Scientist: The target is an Xcc1710-like domain-containing protein from Piscirickettsia. What is the site like?

Colleague: It spans helices, strands and loops, with hydrophobic side chains among charged ones.

Scientist: Here is the target sequence: MQFSRDIIEQKFFIRSFENNTFKINDQSYETSLLVSHDSLTPWQKTQLSELTEEDFKTLSALEVEVILLGTGAKQHFLPFHQQKILLMKGIGIEAMSTHAACKTYNILVAEGRKVAALLLMQ

The starting antibody Fv, numbered sequentially along each chain, is: VH: QVQLQESGPGLVKPSQTLSLTCSFSGFSLTLYLAAVGWIRQPSGKGLEWLAHIYWDDNTNYNPSLKSRLTISKDTSKNQVSLKITSVTAADTAVYFCARPTKPLFTFRSWGQGTLVTVSS VL: DIQMTQSTSSLSASVGDRVTITCRASQSIIIGLNWYQQKPGKAVKLLIYWTFILQSGVPSRFSGSGSGTDYTLTISSLQQEDFATYFCQQGRRVPLTFGQGTKLEIK

Here is the predicted structure of the unmutated complex.
């Protein structure tokens, strides 16, 4: 799937997600990723069910207003109790398909919002 | 689970002050960025946002109604109140409280609504 | 202020139909468009937020699309429980504003 690039200036623009491969700027990635406007980090887990309380604590240290959680090909949902540590830090978390997370990330960063995307491969 | 419930007077005479209370559970206004807001719907009509208040007392009001609206909270009781002064028949509506979230404001959870009729 | 327009006030359809409801903003709301369902005697229910994202507990036959000023809600195969009034709402800027609603009725 290809994503349109309007007239935007951002450090990490997600060009496509297809065949389990992210293309970000001029690089390809075949792992899950944690991406923000200024950082891009491989993520070792691929499934929502693998996320632990420690992972949410790591996410809670990000300086963002919301985390976009790409849950793979199909949208899965987080129970409220898993969101609680983030909400206590004033960080929203929104679960959606990984494709939707890529599109939403590009749009919100281009508008200057403080967002991160945790893009799970499946 | 987040739940919200409105209570109000049912019937109010013109020129009086309408007072509404939202009681909620499943979250607290001590949480960073937590907020509660009010939306109304006249019979057979659309929805009109009125106001919302944040955990830090930051408030936003609909500018068309701002001079008549006061929103306040009681964090210890998990309650948010709305007052509308000098009511007229145009204020007859179902009143909802709801929980807005940022960014891109979204009303995630709504109460069932309470009908308020302004009539002599 | 951003005005939201739903040009169709009511729409008749049959169970199994594909239904599209449209919403237009008077200026760009980026993707800040939400869709709500209202049935008589029931609380208002969030269906889709940020244009595309399905709210928890909402059936996958509901989907949203659009950007800028033009937005759509689609029900891919209409069910009996989907007859209701649908509202769009912009969340980009205060004052928060709603479309007038589109009532979906049995044909």
């Amino acid at each position: 799937m290809q994503f349109s690039r309007d007239i935007i200036e951002q450090k990490f623009f997600i060009r496509s997600f297809e065949n389990n491969t992210f293309k970000i700027n001029d690089q390809s990635y075949e792992t899950s990723l944690l991406v923000s406007h200024d950082s891009l980090t491989p993520w070792q887990k691929t499934q929502l069910s693998e996320l632990t309380e420690e992972d949410f604590k790591t996410l809670s240290a990000l300086e963002v207003e919301v985390i976009l959680l790409g849950t793979g090909a199909k949208q899965h949902f987080l129970p409220f109790h898993q969101q609680k540590i983030l909400l206590m830090k004033g960080i929203g978390i929104e679960a959606m398909s990984t494709h939707a997370a890529c599109k939403t990330y590009n749009i919100l960063v281009a508008e200057g919002r403080k967002v991160a995307a945790l893009l799970l491969m499946q | 689970q987040v739940q919200l419930q409105e209570s109000g007077p049912g019937l109010v005479k013109p020129s009086q002050t309408l007072s509404l209370t939202c009681s909620f559970s499943g979250f607290s206004l001590t949480l960073y960025l937590a907020a509660v807001g009010w939306i109304r719907q006249p019979s057979g009509k659309g929805l009109e946002w009125l106001a919302h208040i944040y955990w830090d007392d930051n408030t936003n009001y609909n500018p068309s109604l701002k001079s008549r609206l006061t929103i306040s909270k009681d964090t210890s009781k998990n309650q948010v109140s709305l007052k509308i002064t000098s009511v007229t028949a145009a204020d007859t509506a179902v009143y909802f409280c709801a929980r807005p979230t940022k960014p891109l404001f979204t009303f995630r959870s709504w109460g069932q609504g309470t009908l308020v009729t302004v009539s002599s | 202020d951003i005005q939201m327009t739903q040009s169709t006030s009511s729409l008749s359809a049959s169970v199994g139909d594909r239904v599209t409801i449209t919403c237009r903003a008077s200026q760009s709301i980026i993707i800040g468009l939400n869709w709500y369902q209202q049935k008589p005697g029931k609380a208002v229910k969030l269906l889709i937020y940020w244009t595309f994202i399905l709210q928890s507990g909402v059936p996958s036959r509901f989907s949203g699309s659009g950007s800028g000023t033009d937005y759509t809600l689609t029900i891919s195969s209409l069910q009996q429980e989907d007859f209701a009034t649908y509202f769009c709402q912009q969340g980009r800027r205060v004052p928060l504003t709603f479309g007038q609603g589109t009532k979906l009725e049995i044909k």

How are variants judged?

Colleague: Structures and effects alike are computed rather than measured, by comparing predicted interfaces. Each variant is built on and compared with the reference, the best design so far.

Scientist: What does VL L54T do?

Colleague: Predicted affinity hardly moves. Both residues hydrogen-bond to target Q75 through the backbone, which probably makes the side chain secondary.

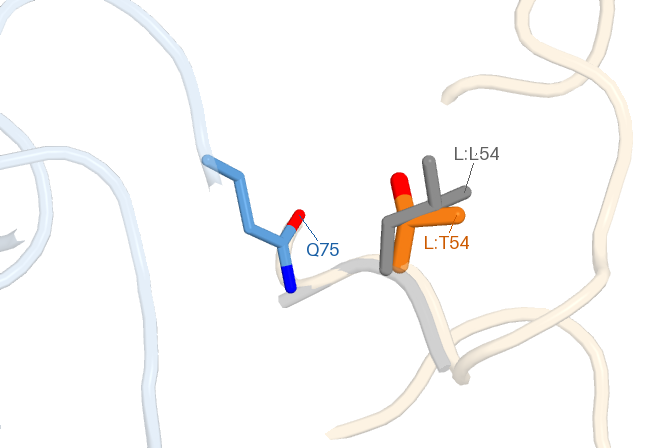
VL L54T beside target Q75, with the old side chain gray, the new one orange and target residues blue. These views use one predicted model apiece and draw its polar contacts as dashes; the description keeps to bonds found in a majority of the models.

Scientist: And VH Y32R, K102R and P103R together?

Colleague: They are expected to reduce affinity. In the reference, VH Y32 touches target G90, VH P103 rests against target E65 and V66, and VH K102 has no steady partner. The variant cannot be placed reliably, so the cause is unclear.

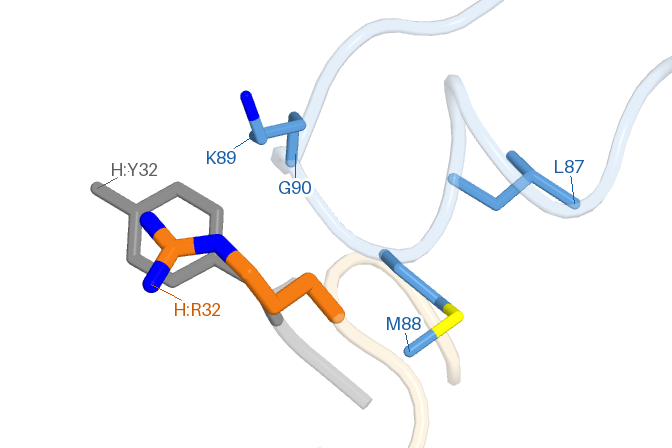
VH Y32R near target L87, M88, K89 and G90.

Scientist: What about VH P103H with VL Y49N?

Colleague: That pair is expected to reduce affinity sharply. It replaces both the rigid proline and a tyrosine that lies against target E94 and hydrogen-bonds to it. Asparagine may be too short to do that, but the binding geometry is uncertain and neither substitution is isolated.

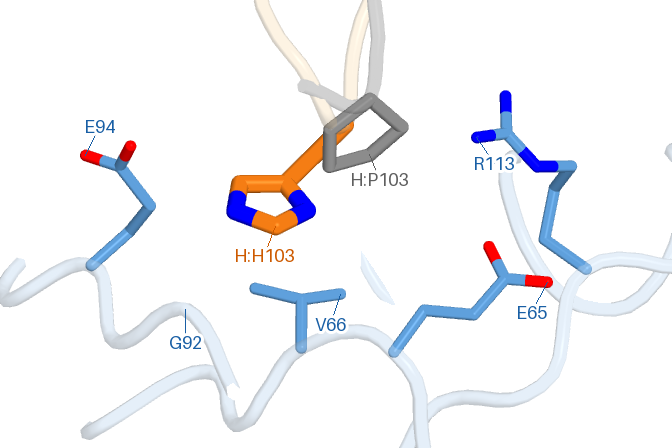
VH P103H with target E65, V66, E94 and R113.

Scientist: How does VL I30Y fare?

Colleague: It is expected to reduce affinity. Isoleucine sits against target E111, where an aromatic ring might be too bulky, though there is no dependable structure to show this.

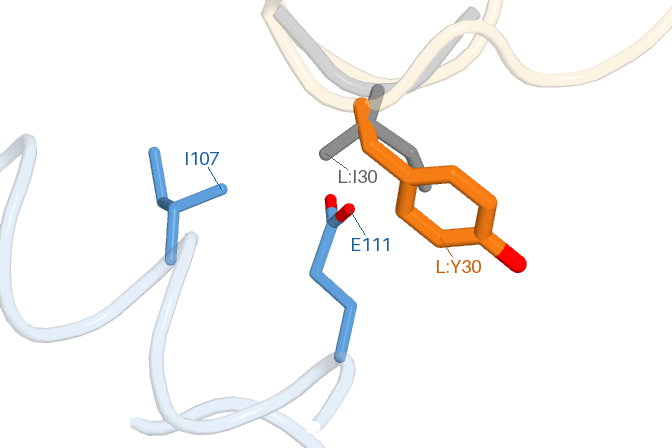
VL I30Y beside target I107 and E111.

Scientist: And VH Y32K?

Colleague: This substitution is expected to enhance affinity greatly, and the variant becomes the reference. In CDR-H1, lysine touches target G90 as tyrosine does, while VH L33 gains contact with target I91, and VH P103 with target R113. A flexible side chain may let the loops settle closer, but these contacts hardly explain so large a gain.

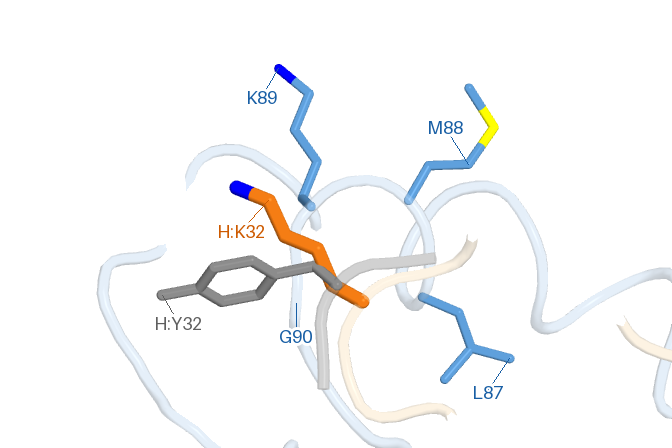
VH Y32K near target L87, M88, K89 and G90.

Scientist: Does VH R108K matter?

Colleague: Affinity is expected to stay about level, so arginine remains. Either residue forms a salt bridge with target E94, suggesting that the positive charge counts more than its shape.

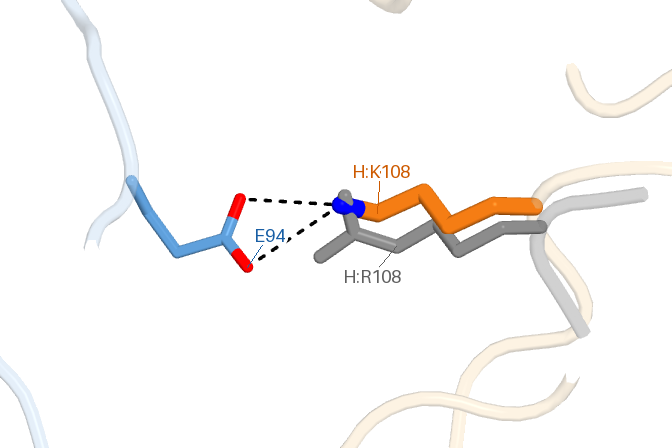
VH R108K beside target E94.

Scientist: What happens with VH L31Y and VL F52Y?

Colleague: Together they are expected to enhance affinity, and both are carried forward. At VH 31, leucine only grazes target M88, whereas tyrosine lies along the target's helical residues K84, L87 and M88. VL Y52 still meets target A100 and K103, and its hydroxyl allows a hydrogen bond to T104. Either gain could outweigh the contacts that VH K32 and L33 lose with target G90 and I91.

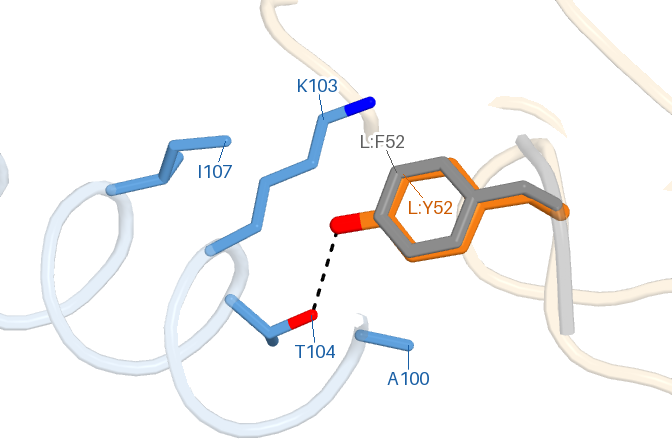
VL F52Y with target A100, K103, T104 and I107.

Scientist: And VH L33N and P100I with VL I30V?

Colleague: This combination is also expected to enhance affinity, making it the reference. VH N33 keeps leucine's contact with target G90 and adds a hydrogen bond to its backbone, while VH K32 regains that glycine. VH 100 has no stable target contact before or after, and VL 30 still touches target E111. An amide may suit exposed loop backbone, but the credit cannot be assigned to one substitution.

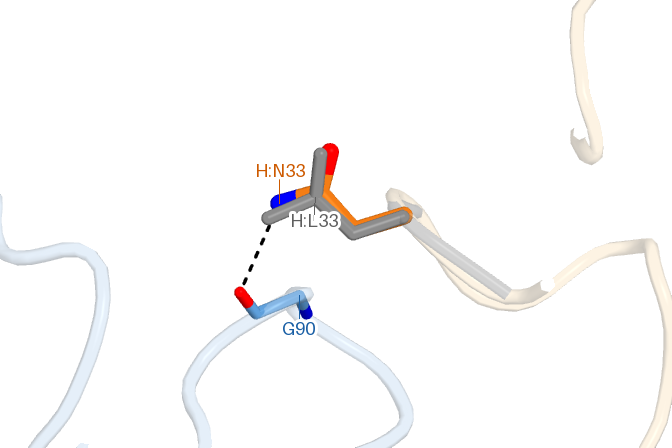
VH L33N beside target G90.

Scientist: What of VH K32Q with VL L54Q and S56W?

Colleague: Expected affinity is essentially unchanged, and the reference stands. VH 32 shifts from target G90 toward L87 and M88, hydrogen-bonding to their backbones, while VH N33 loses its bond to target G90. VL Q54 keeps the backbone bond to target Q75 but leaves F77, and VL W56 touches target H76 as well as F77. Gains and losses may cancel.

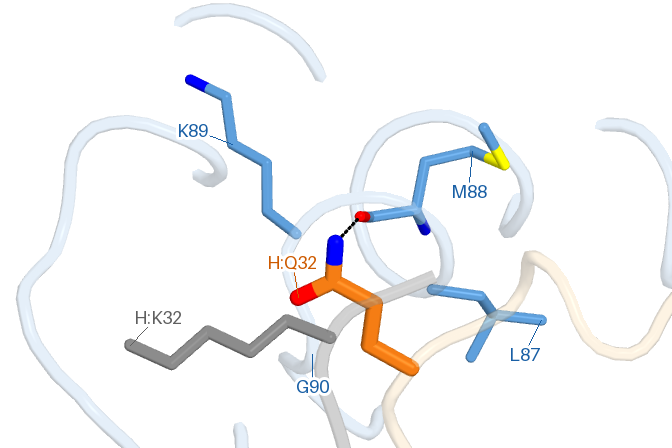
VH K32Q near target L87, M88, K89 and G90.

Scientist: How about VL I53D?

Colleague: It is expected to reduce affinity severely. This CDR-L2 isoleucine lies against target M96. With aspartate, the antibody is modelled in a different orientation, forming a salt bridge to target R15. Burying a charge against methionine is probably too costly.

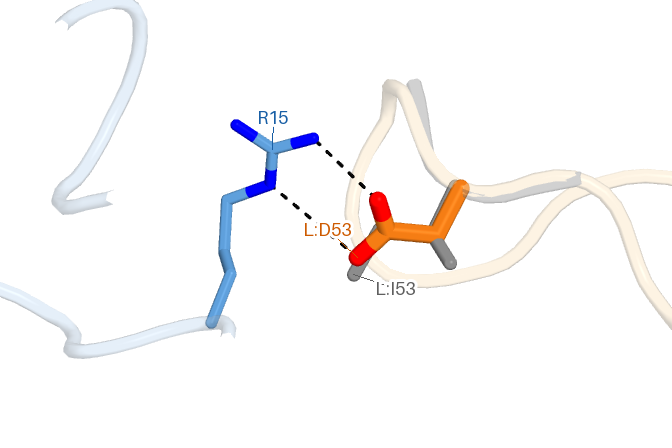
VL I53D near target R15, with the old binder laid onto the new pose.

Scientist: And VL V30R, I53R and S56Y?

Colleague: Predicted affinity falls steeply, despite new contacts. VL R30 forms a salt bridge with target E111, and VL Y56 adds target P79. VL R53 still meets target M96 and hydrogen-bonds to T104, while VL Y52 loses its own bond there. Charge beside the methionine may again be unfavorable, though the other substitutions could contribute.

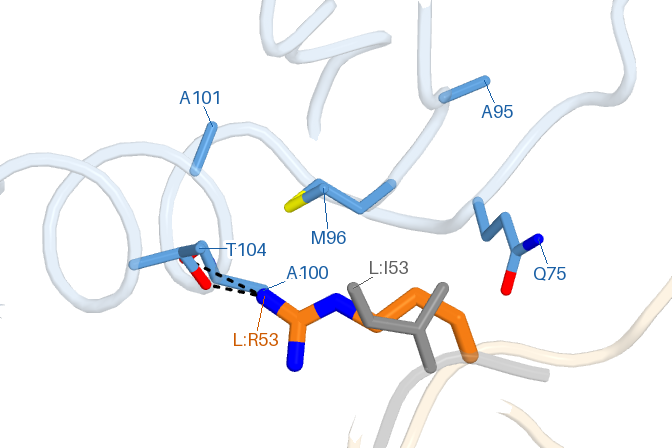
VL I53R with target Q75, M96, A100 and T104.

Scientist: What about VH N33D and F107V with VL V30I?

Colleague: They are expected to leave affinity much as it is, and none is kept. VH D33 still touches target G90 but trades the hydrogen bond there for a backbone-to-backbone one with target L87, perhaps an even exchange. VH 107 has no lasting target partner either way, and VL 30 stays against target E111.

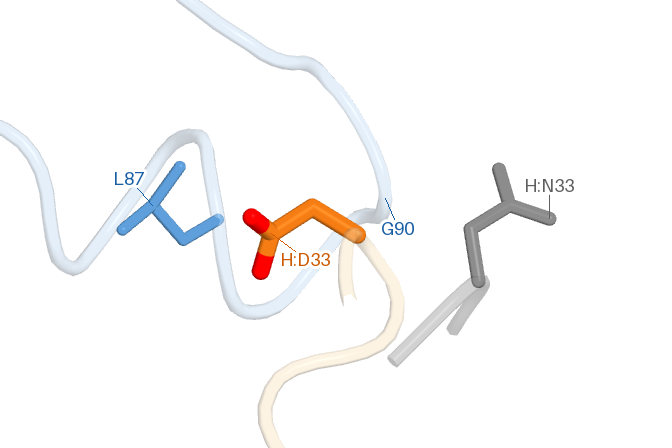
VH N33D beside target L87 and G90.

Scientist: And VH N33A with VL Y52F?

Colleague: No real change in affinity is expected, so the reference holds. The hydrogen bonds to target G90 and T104 both disappear, but VH A33 bonds to target L87 backbone to backbone, and VL F52 rests on target A100 and K103. VH F27 and Y31 also reach target F80. The lost bonds seem dispensable, or else the new contacts compensate.

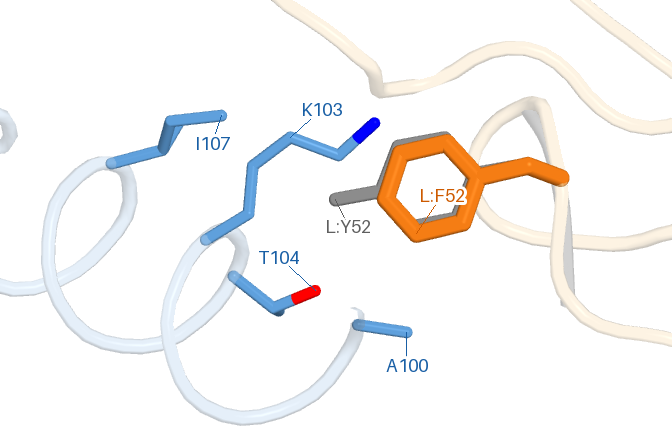
VL Y52F with target A100, K103, T104 and I107.

Scientist: What do VL I31W and I53M give?

Colleague: They are expected to reduce affinity by a wide margin. VL W31 extends from target I107 to K103, and VL M53 from target M96 to T104. Meanwhile, VL Y52 and VH N33 lose their hydrogen bonds. Bulkier or longer side chains may crowd this target helix even without a charge, but their effects cannot be separated.

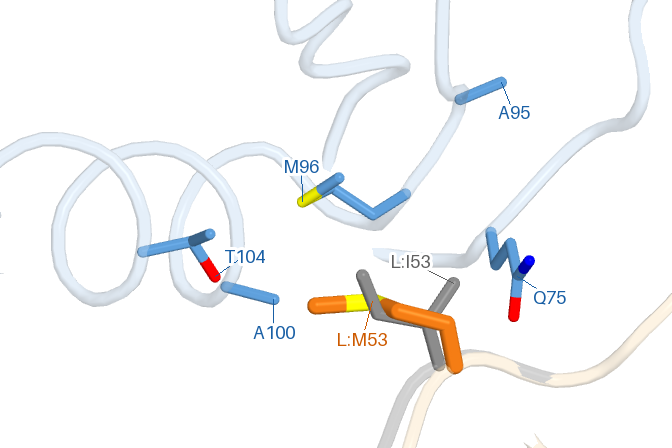
VL I53M with target Q75, M96, A100 and T104.

Scientist: How does VH P103L fare?

Colleague: Affinity is expected to hold steady, and proline stays. This CDR-H3 proline touches target V66 and R113, with a backbone hydrogen bond to the latter. Leucine loses that bond but adds target E65 and L108, which may balance the loss.

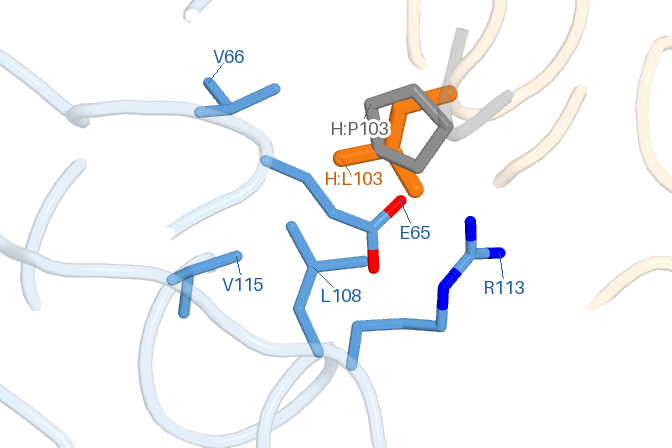
VH P103L with target E65, V66, L108 and R113.

Scientist: Which design is best overall?

Colleague: The one carrying VH L31Y, Y32K, L33N and P100I with VL I30V and F52Y. Together these are expected to enhance affinity greatly over the start, and the interface is predicted with confidence. Its sequence is: VH: QVQLQESGPGLVKPSQTLSLTCSFSGFSLTYKNAAVGWIRQPSGKGLEWLAHIYWDDNTNYNPSLKSRLTISKDTSKNQVSLKITSVTAADTAVYFCARITKPLFTFRSWGQGTLVTVSS VL: DIQMTQSTSSLSASVGDRVTITCRASQSIVIGLNWYQQKPGKAVKLLIYWTYILQSGVPSRFSGSGSGTDYTLTISSLQQEDFATYFCQQGRRVPLTFGQGTKLEIK

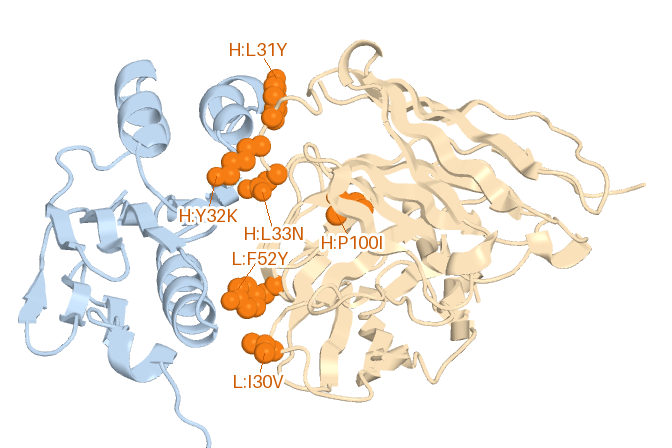
The final complex, with the target pale blue, the binder pale orange and side chains that differ from the start as orange spheres.

Scientist: So what does this target want from a binder?

Colleague: The predictions favor a hydrophobic center, with VL W50 against target L68, T104 and L108, VL I53 on target M96, and VL I31 on target I107. Either tyrosine or phenylalanine serves at VL 52. Positive side chains meet the nearby glutamates: arginine or lysine at VH 108 joins VL Y49 at target E94, and VL R92 pairs with target E111.

In CDR-H1, they favor lysine over tyrosine at VH 32, the only gain traced to a single substitution. Combined variants also support tyrosine at VH 31, a small or short polar residue at VH 33, and valine or isoleucine at VL 30. VH 103 accepts proline or leucine.

They disfavor aspartate at VL 53 and tyrosine at VL 30. With less certainty, because the substitutions come in groups, they also argue against arginine or methionine at VL 53, tryptophan at VL 31, asparagine at VL 49, and arginine or histidine at VH 103.